# Mutations in a minibinder against a bacterial TPM domain-containing protein

The starting design was a 94-residue minibinder modelled against a bacterial TPM domain-containing protein. All structures and binding changes reported here are computational predictions, not experimental observations.

Target sequence: MPTANDFFTREQQTDIVCAIRDAESKTSGEIRVHIEDLCPDDVLNRAAAVFAMLELHKTAQRNGVLFYLALTDRKFAILGDAGIHQQVPPHFWDEVKSAILQQFTLHNFAQGLINGINLAGEKLAELFPYESGDKNELPDEISFGTN

Starting design: DDDDDDEEIEKEAEKKAKEEMKKIEKLLEDDDDDKEEEIEIPKDYNVYARRIGKTIILATSKYNIRSFYLIKFLSKLLEKKYGNKYTIIPAVKI

The predicted pose of the binder on its target:
């Protein structure tokens, strides 16, 4: 199996980062993707630890989103911070899940992430519109785990 | 009529969140930052709270309208009371 850094081609990584930047240009929310090879324990606990490590909880409006993927263990999680959870309808995350899984079942993992990022970004733009003078609080590049 | 059912589920979840706060607050009485402990909210909701140091994870094994609203209200209550000291992370597994 390729390592986490090698799983996506350079073009695919660029497409994912561009999707993040495009989404973040419309909102004060932050979106990060974390990819690592193994997740031997509970995926929600690991994703929450990564969320905190990446400081996604430190946005002013608690509107960070993490897309977490463990390649070899085939585990995936999406975490939205409390500010998002307070404002989205109950079925919103089902919509994001469906858009991602539609591509994952076709082995289009990069496109699946891009679809999820685009949908999360659209909701973030609606709920937390970008305003002139806002600063990007966090990096946009893909976070790769050493596992 | 469907909107009325959703509203009833939301109100029930808010009441349940307030009732379960005492259980979660017991997780927080101890200042041991190495503490890892998990409390399952009643099984009908499939929600659990897990403390890892100064982080509280509200998670569900089964995402649905009931677990969504319970996490929403628990997160709101915990942020209001403990957000200065603890990081509250609502975790939604897909």
């Amino acid at each position: 199996m390729p390592t986490a850094n090698d799983f996506f081609t350079r073009e695919q990584q660029t497409d994912i980062v561009c999707a993040i930047r495009d989404a973040e240009s419309k909102t004060s929310g932050e979106i990060r993707v974390h990819i690592e090879d193994l997740c031997p324990d509970d995926v929600l606990n690991r994703a929450a630890a990564v969320f905190a490590m990446l400081e996604l909880h430190k946005t002013a409006q608690r509107n960070g989103v993490l897309f977490y993927l463990a390649l070899t263990d085939r585990k995936f999680a999406i975490l939205g911070d409390a500010g998002i959870h307070q404002q989205v309808p109950p079925h919103f995350w089902d919509e994001v899940k469906s858009a991602i899984l539609q591509q994952f079942t076709l082995h289009n993992f990069a496109q699946g992430l891009i679809n999820g990022i685009n949908l999360a970004g659209e909701k973030l733009a609606e709920l937390f519109p970008y305003e002139s003078g806002d600063k990007n609080e966090l990096p946009d590049e893909i976070s790769f785990g050493t596992n | 009529d469907d909107d009325d059912d959703d509203e009833e589920i939301e109100k029930e979840a808010e009441k349940k969140a307030k009732e379960e706060m005492k259980k979660i607050e017991k997780l927080l009485e101890d200042d041991d930052d190495d503490k890892e402990e998990e409390i399952e909210i009643p099984k009908d909701y499939n929600v659990y709270a897990r403390r890892i140091g100064k982080t509280i994870i509200l998670a569900t094994s089964k995402y649905n309208i009931r677990s969504f609203y319970l996490i929403k209200f628990l997160s709101k209550l915990l942020e209001k009371k403990y957000g200065n000291k603890y990081t509250i992370i609502p975790a939604v597994k897909i």

The binder's fourth strand (Thr87 to Lys93) lay across the target, reaching Leu44, Phe51, Trp93 and the stretch from Asp81 to His85. The binder's second helix rested on target His85, Gln86 and the Val88 to Pro90 loop, and its Glu79 formed a salt bridge with target Arg62. Binder Ile57 and Tyr63 met target Ala48 and Asp94, respectively. Each round was compared with the working design, the most favorable sequence up to that point.

## Round 1: Ile57Ser, Lys76Leu, Ile88Gly and Ile94Met

Predicted binding after these four mutations was weaker, and they were discarded. Binder Ile57 had touched target Ala48, Ile88 had hydrogen-bonded through its backbone to target Arg62, and Ile94 had met target Ile78 and Lys97. Binder Lys76 was peripheral. The mutant could not be placed reliably, so lost hydrophobic bulk was only a possible cause.

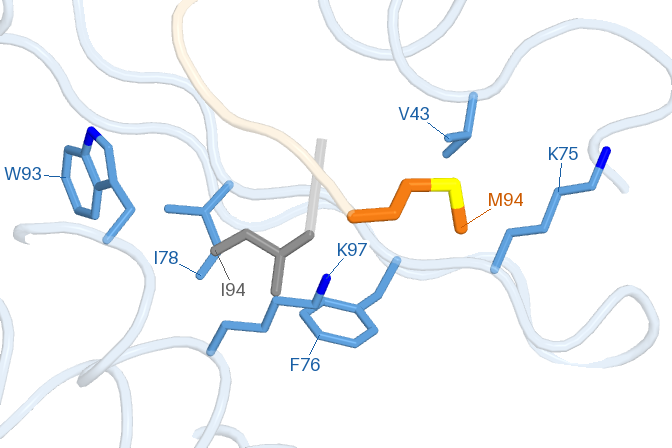
Ile94Met near target Ile78, Trp93 and Lys97, with the old side chain gray, the new one orange and target residues blue. In every panel, a dashed line is a polar contact in that particular model; the text follows the consensus of the predictions, so the two can differ.

## Round 2: Lys93Thr

Lys93Thr was predicted to leave binding about the same and was not kept. Both residues lay against target Leu44 from the fourth strand, suggesting that this contact needed neither lysine's length nor its charge.

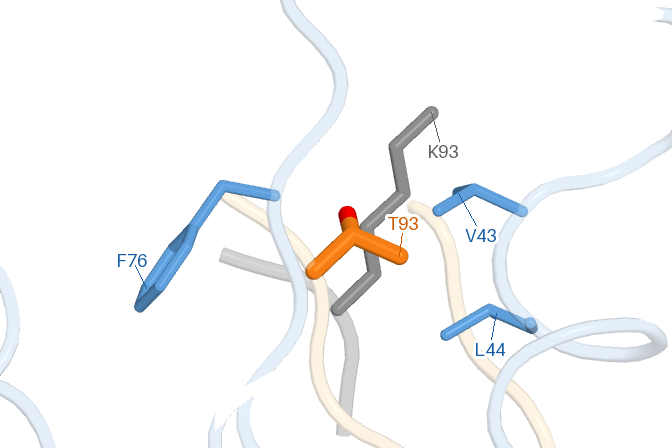
Lys93Thr with target Val43, Leu44 and Phe76.

## Round 3: Ala91Gly and Val92Ile

With Ala91Gly and Val92Ile in the sequence, computed affinity was essentially unchanged, and the starting design stayed. Binder Gly91 gave up most of alanine's contact with target Leu44. Ile92 kept valine's contact with target Trp93 and added a backbone hydrogen bond to target Ile78. The loss and gain may have offset each other.

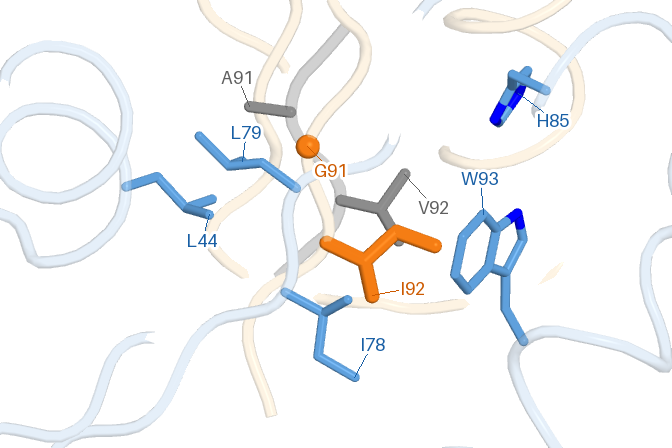
Val92Ile and Ala91Gly with target Leu44, Ile78, Leu79 and Trp93.

## Round 4: Ile89Leu and Ile94Asn

The effect of Ile89Leu and Ile94Asn was a tighter predicted hold, and both entered the working design. On the fourth strand, Leu89 reached target Ala48 as well as Phe51, perhaps because leucine branches farther from the backbone. At the binder's end, Asn94 lost isoleucine's contact with target Ile78 and only grazed Lys97. Binder Arg50 also gained a salt bridge to target Asp42. Neither mutation could be credited alone.

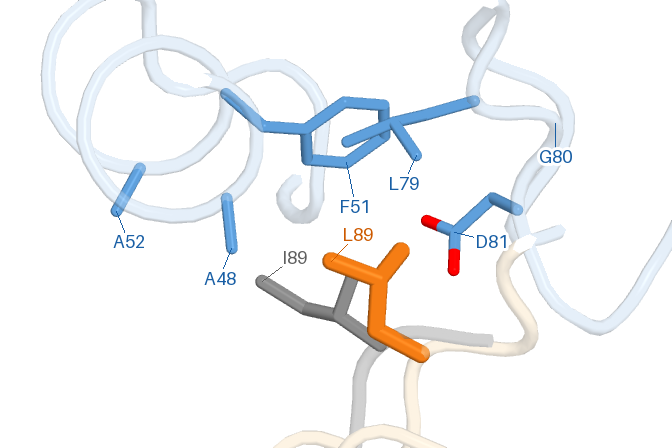
Ile89Leu with target Ala48, Phe51 and Leu79.

## Round 5: Ile71Asp

Ile71Asp probably impaired binding severely, according to the prediction, and was rejected. Ile71, on the binder's second helix, had rested against target His85, whereas the mutant had no dependable pose. A carboxylate is costly to bury and favors helices poorly, and either property could account for the loss.

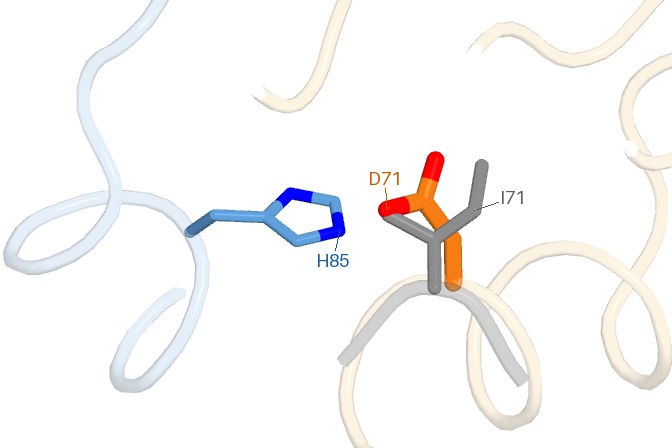
Ile71Asp beside target His85.

## Round 6: Ile57Thr and Tyr63His

Ile57Thr with Tyr63His gave a looser predicted binder than the working design, and both were dropped. Ile57, on the binder's third strand, had touched target Ala48. The loop residue Tyr63 had lain against target Trp93 and Asp94 and hydrogen-bonded to the backbone of target Pro90. Both replacements offered less nonpolar surface, but the new pose was too uncertain to show which mattered.

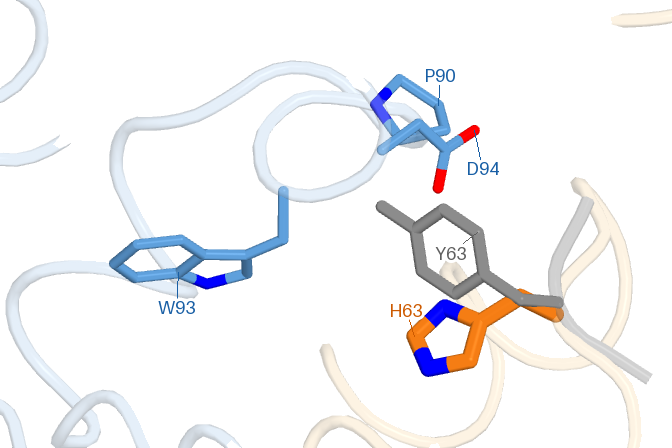
Tyr63His with target Pro90, Trp93 and Asp94.

## Round 7: Ile88Tyr

Modelled binding after Ile88Tyr was weaker, so isoleucine stayed. The backbone hydrogen bond from this strand position to target Arg62 disappeared, and tyrosine only skimmed target Asp81 and Ala82. Binder Lys72 also lost its hydrogen bond to the backbone of target Gln86. The large ring may have disturbed how strand and helix sat together.

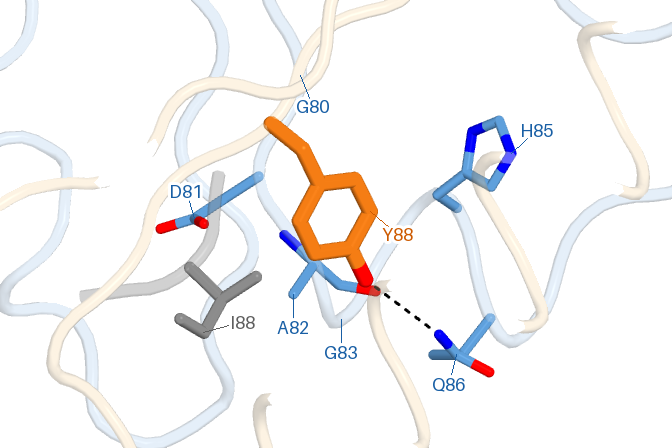
Ile88Tyr with target Asp81, Ala82 and Gln86, the old binder laid onto the new pose.

## Round 8: Pro90His

Pro90His was predicted to strengthen binding greatly and was carried forward. Binder Pro90 had touched target Asp81, Ala82 and His85, but proline has no amide hydrogen to donate. His90 made a backbone-to-backbone hydrogen bond with target Gly80 and lay against target His85 and Trp93. Binder Ile88 gained a similar bond with target Ala82.

Removing proline plausibly let the fourth strand pair with the target's strand. The gain came despite the loss of hydrogen bonds from binder Tyr63 and Lys72.

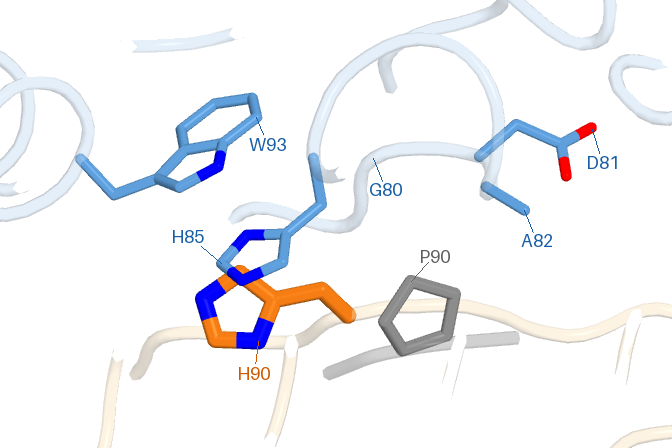
Pro90His with target Gly80, Ala82, His85 and Trp93.

## Round 9: Asp6Glu

Once Asp6Glu was in the sequence, expected affinity was about the same, and the mutation was set aside. Asp6, in the binder's first helix, had no lasting contact with the target. Glutamate kept the charge and merely brushed target Pro90.

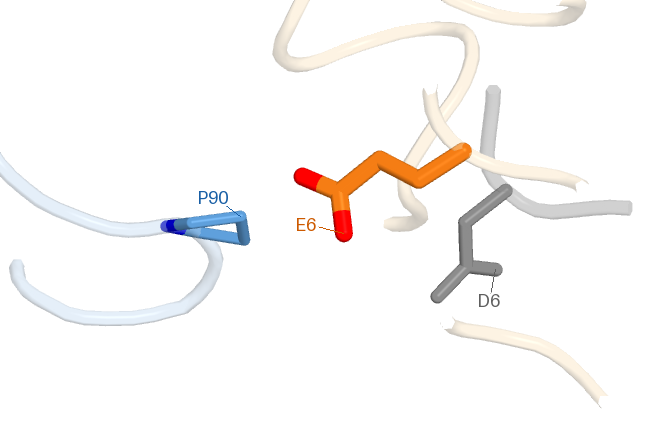
Asp6Glu near target Pro90.

## Round 10: His90Val, Ala91Gly, Val92Ile and Lys93Thr

Together, these four mutations tightened the binder's predicted hold, and all joined the working design. Val90 preserved the backbone bond to target Gly80 and touched target Ala82 in addition to His85 and Trp93. Gly91 gave up alanine's packing against target Leu44 and Leu79, while Ile92 extended its side-chain contacts to target Ile78 and Asp94. Thr93 lost lysine's contact with target Val43 but hydrogen-bonded to the backbone of target Phe76.

Valine, isoleucine and threonine are beta-branched and favor strands, which may have steadied the pairing. The mutations at 91 to 93 had been neutral in rounds 2 and 3, but binder Pro90 was present then, so the gain could not be assigned to Val90 alone.

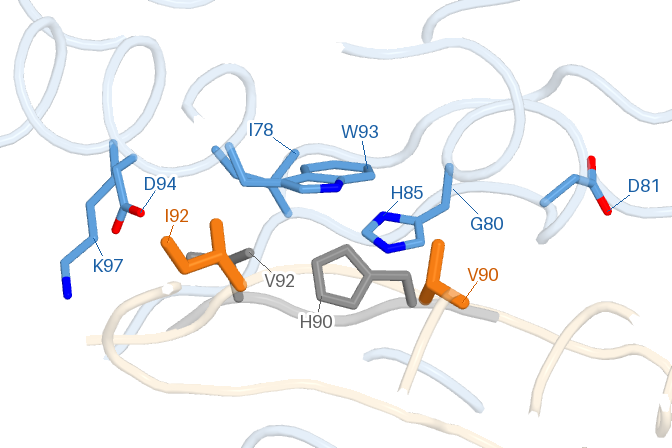
His90Val and Val92Ile with target Ile78, Gly80, His85 and Trp93.

## Round 11: Lys62Asp, Tyr63Trp, Phe68Ile and Ile88Leu

The prediction was that this set probably impaired binding, and it was not adopted. Binder Asp62 placed a negative charge near target Asp94, which lysine had only skirted. Trp63 lost tyrosine's contact with target His85 and its backbone bond to Asp94. Binder Phe68 had spanned target His85 and Val88 to Pro90, whereas the smaller Ile68 reached only Pro90. Binder Leu88 exchanged the backbone pairing with target Ala82 for a bond to His85. Any of these changes could have contributed.

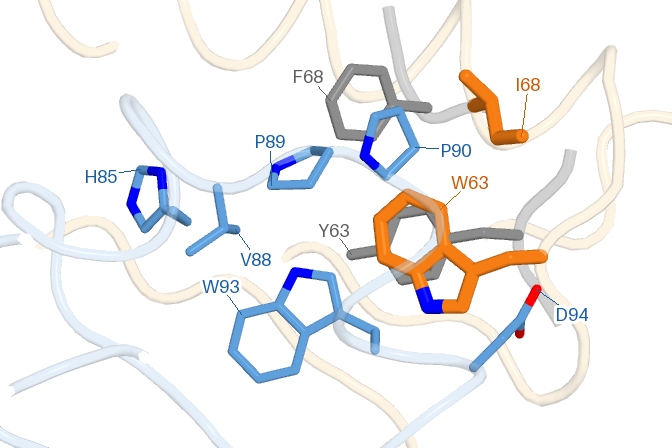
Tyr63Trp and Phe68Ile with target His85, Val88, Pro89, Pro90 and Trp93.

## Round 12: Ile71Leu, Glu79Ser, Gly91Asp and Asn94Asp

These four mutations produced a far looser predicted binder than the working design and were abandoned. Binder Leu71 still touched target His85, but Ser79 traded the salt bridge with target Arg62 for a hydrogen bond to Gln86. Binder Asp91 put a charge against hydrophobic target Leu44, where glycine had no side chain.

Binder Asn94 had by now settled against target Lys75 and Phe76, hydrogen-bonding to the backbone of Arg74 and Phe76. Binder Asp94, which lacks the side-chain amide donor, kept none of this. The individual costs were not separable.

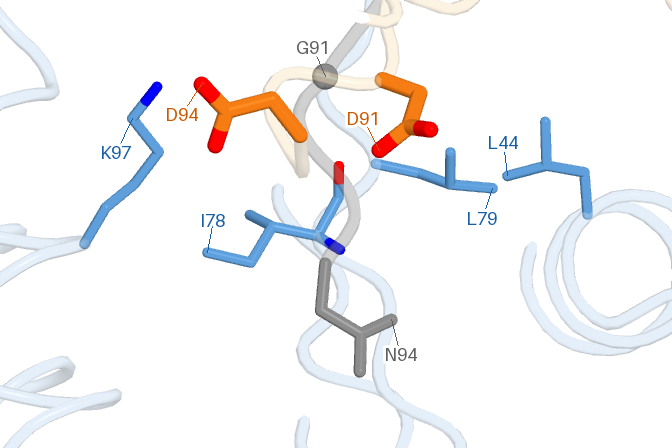
Asn94Asp and Gly91Asp with target Leu44, Ile78, Leu79 and Lys97, the old binder laid onto the new pose.

## Round 13: Asn84Asp

Computed binding after Asn84Asp was about the same, and asparagine was retained. Neither residue made persistent target contact from this binder loop, which probably explains why the added charge was tolerated.

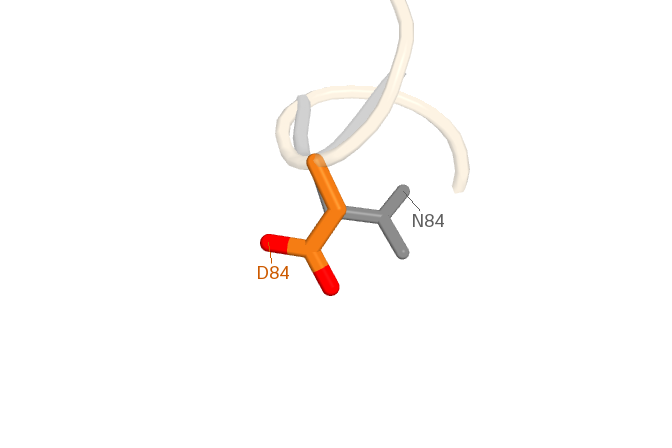
Asn84Asp, with no target residue close enough to be drawn.

## Round 14: Tyr63Arg

Tyr63Arg was predicted to weaken binding and was not kept. Arginine formed a salt bridge with target Asp94 but lost tyrosine's contacts with target His85 and Trp93. Binder Arg50 and Ala59 also left target Leu44. An ion pair apparently did not replace the fit of the tyrosine ring.

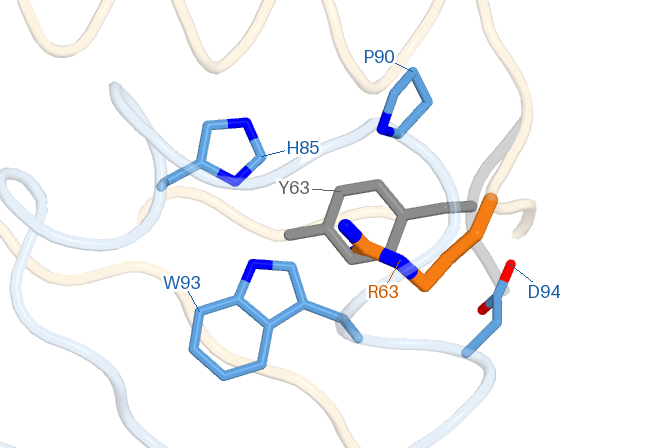
Tyr63Arg with target His85, Trp93 and Asp94.

## Round 15: Tyr63Arg, Ile71Met, Gly91Ala and Ile92Leu

With these four mutations in place, predicted affinity was lower, and the working design stood. Binder Arg63 scarcely reached target Asp94, while Met71 maintained the contact with target His85. Ala91 touched target Leu44, but binder Tyr48, Arg50 and Ala59 lost it. Leu92 kept the backbone bond to target Ile78 and shifted from target Asp94 and Lys97 toward Leu79, Gly80, Ile84 and His85. Tyr63Arg had been unfavorable alone, so the other mutations were not necessarily harmful.

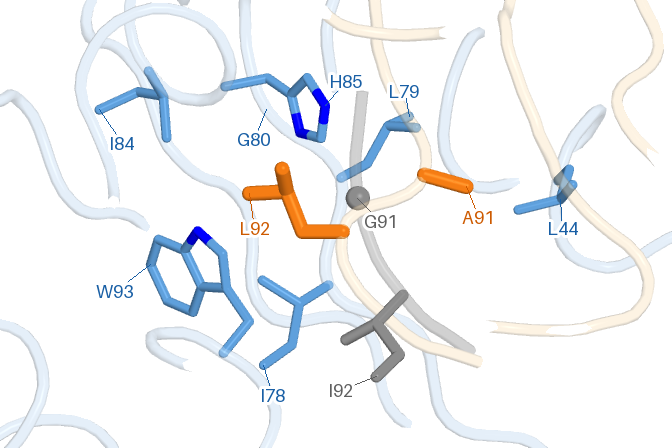
Ile92Leu and Gly91Ala with target Leu44, Ile78, Ile84, His85 and Trp93.

## The final design

The design from round 10 was the best overall, with a confidently modelled interface and far stronger predicted binding than the start. It carried Ile89Leu, Pro90Val, Ala91Gly, Val92Ile, Lys93Thr and Ile94Asn.

Final sequence: DDDDDDEEIEKEAEKKAKEEMKKIEKLLEDDDDDKEEEIEIPKDYNVYARRIGKTIILATSKYNIRSFYLIKFLSKLLEKKYGNKYTILVGITN

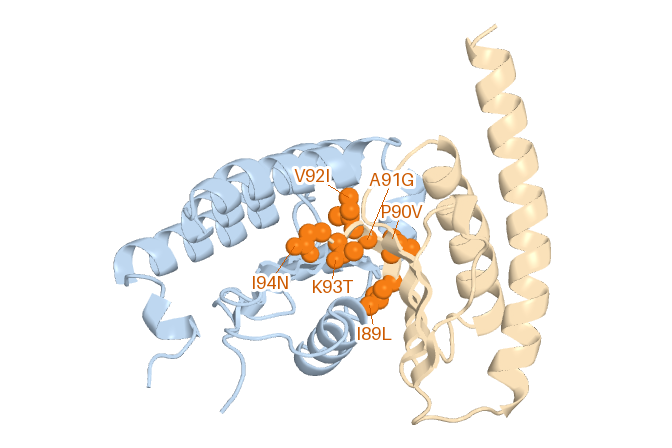
The final complex, with the target pale blue, the binder pale orange and side chains that differ from the start as orange spheres.

## What the predictions favor against this target

The predictions favored a binder strand paired with the target's backbone, joining binder positions 88, 90, 92 and 94 to target Ala82, Gly80, Ile78 and Phe76. Position 90 appeared to need a free backbone amide, which histidine and valine both supplied. The preferred strand had Ile88, Leu89 against target Ala48 and Phe51, and Val90 and Ile92 against target Trp93. It also had glycine at 91, with Thr93 and Asn94 bonding to the target's backbone, although these were only adopted in combinations.

Around the strand, the favored binder covered target His85 and its neighbors with aromatic Tyr63 and Phe68 and aliphatic Ile71. It also kept hydrophobic Ile57 against target Leu44, Ala48 and Leu79, and salt bridges from Arg50 to target Asp42 and from Glu79 to target Arg62.

The clearest binder residues to avoid were proline at 90, aspartate at 71, tyrosine at 88 and arginine at 63. Combined mutations also cautioned against small polar residues at 57, a smaller side chain at 68, serine at 79 and aspartate at 62, 91 or 94.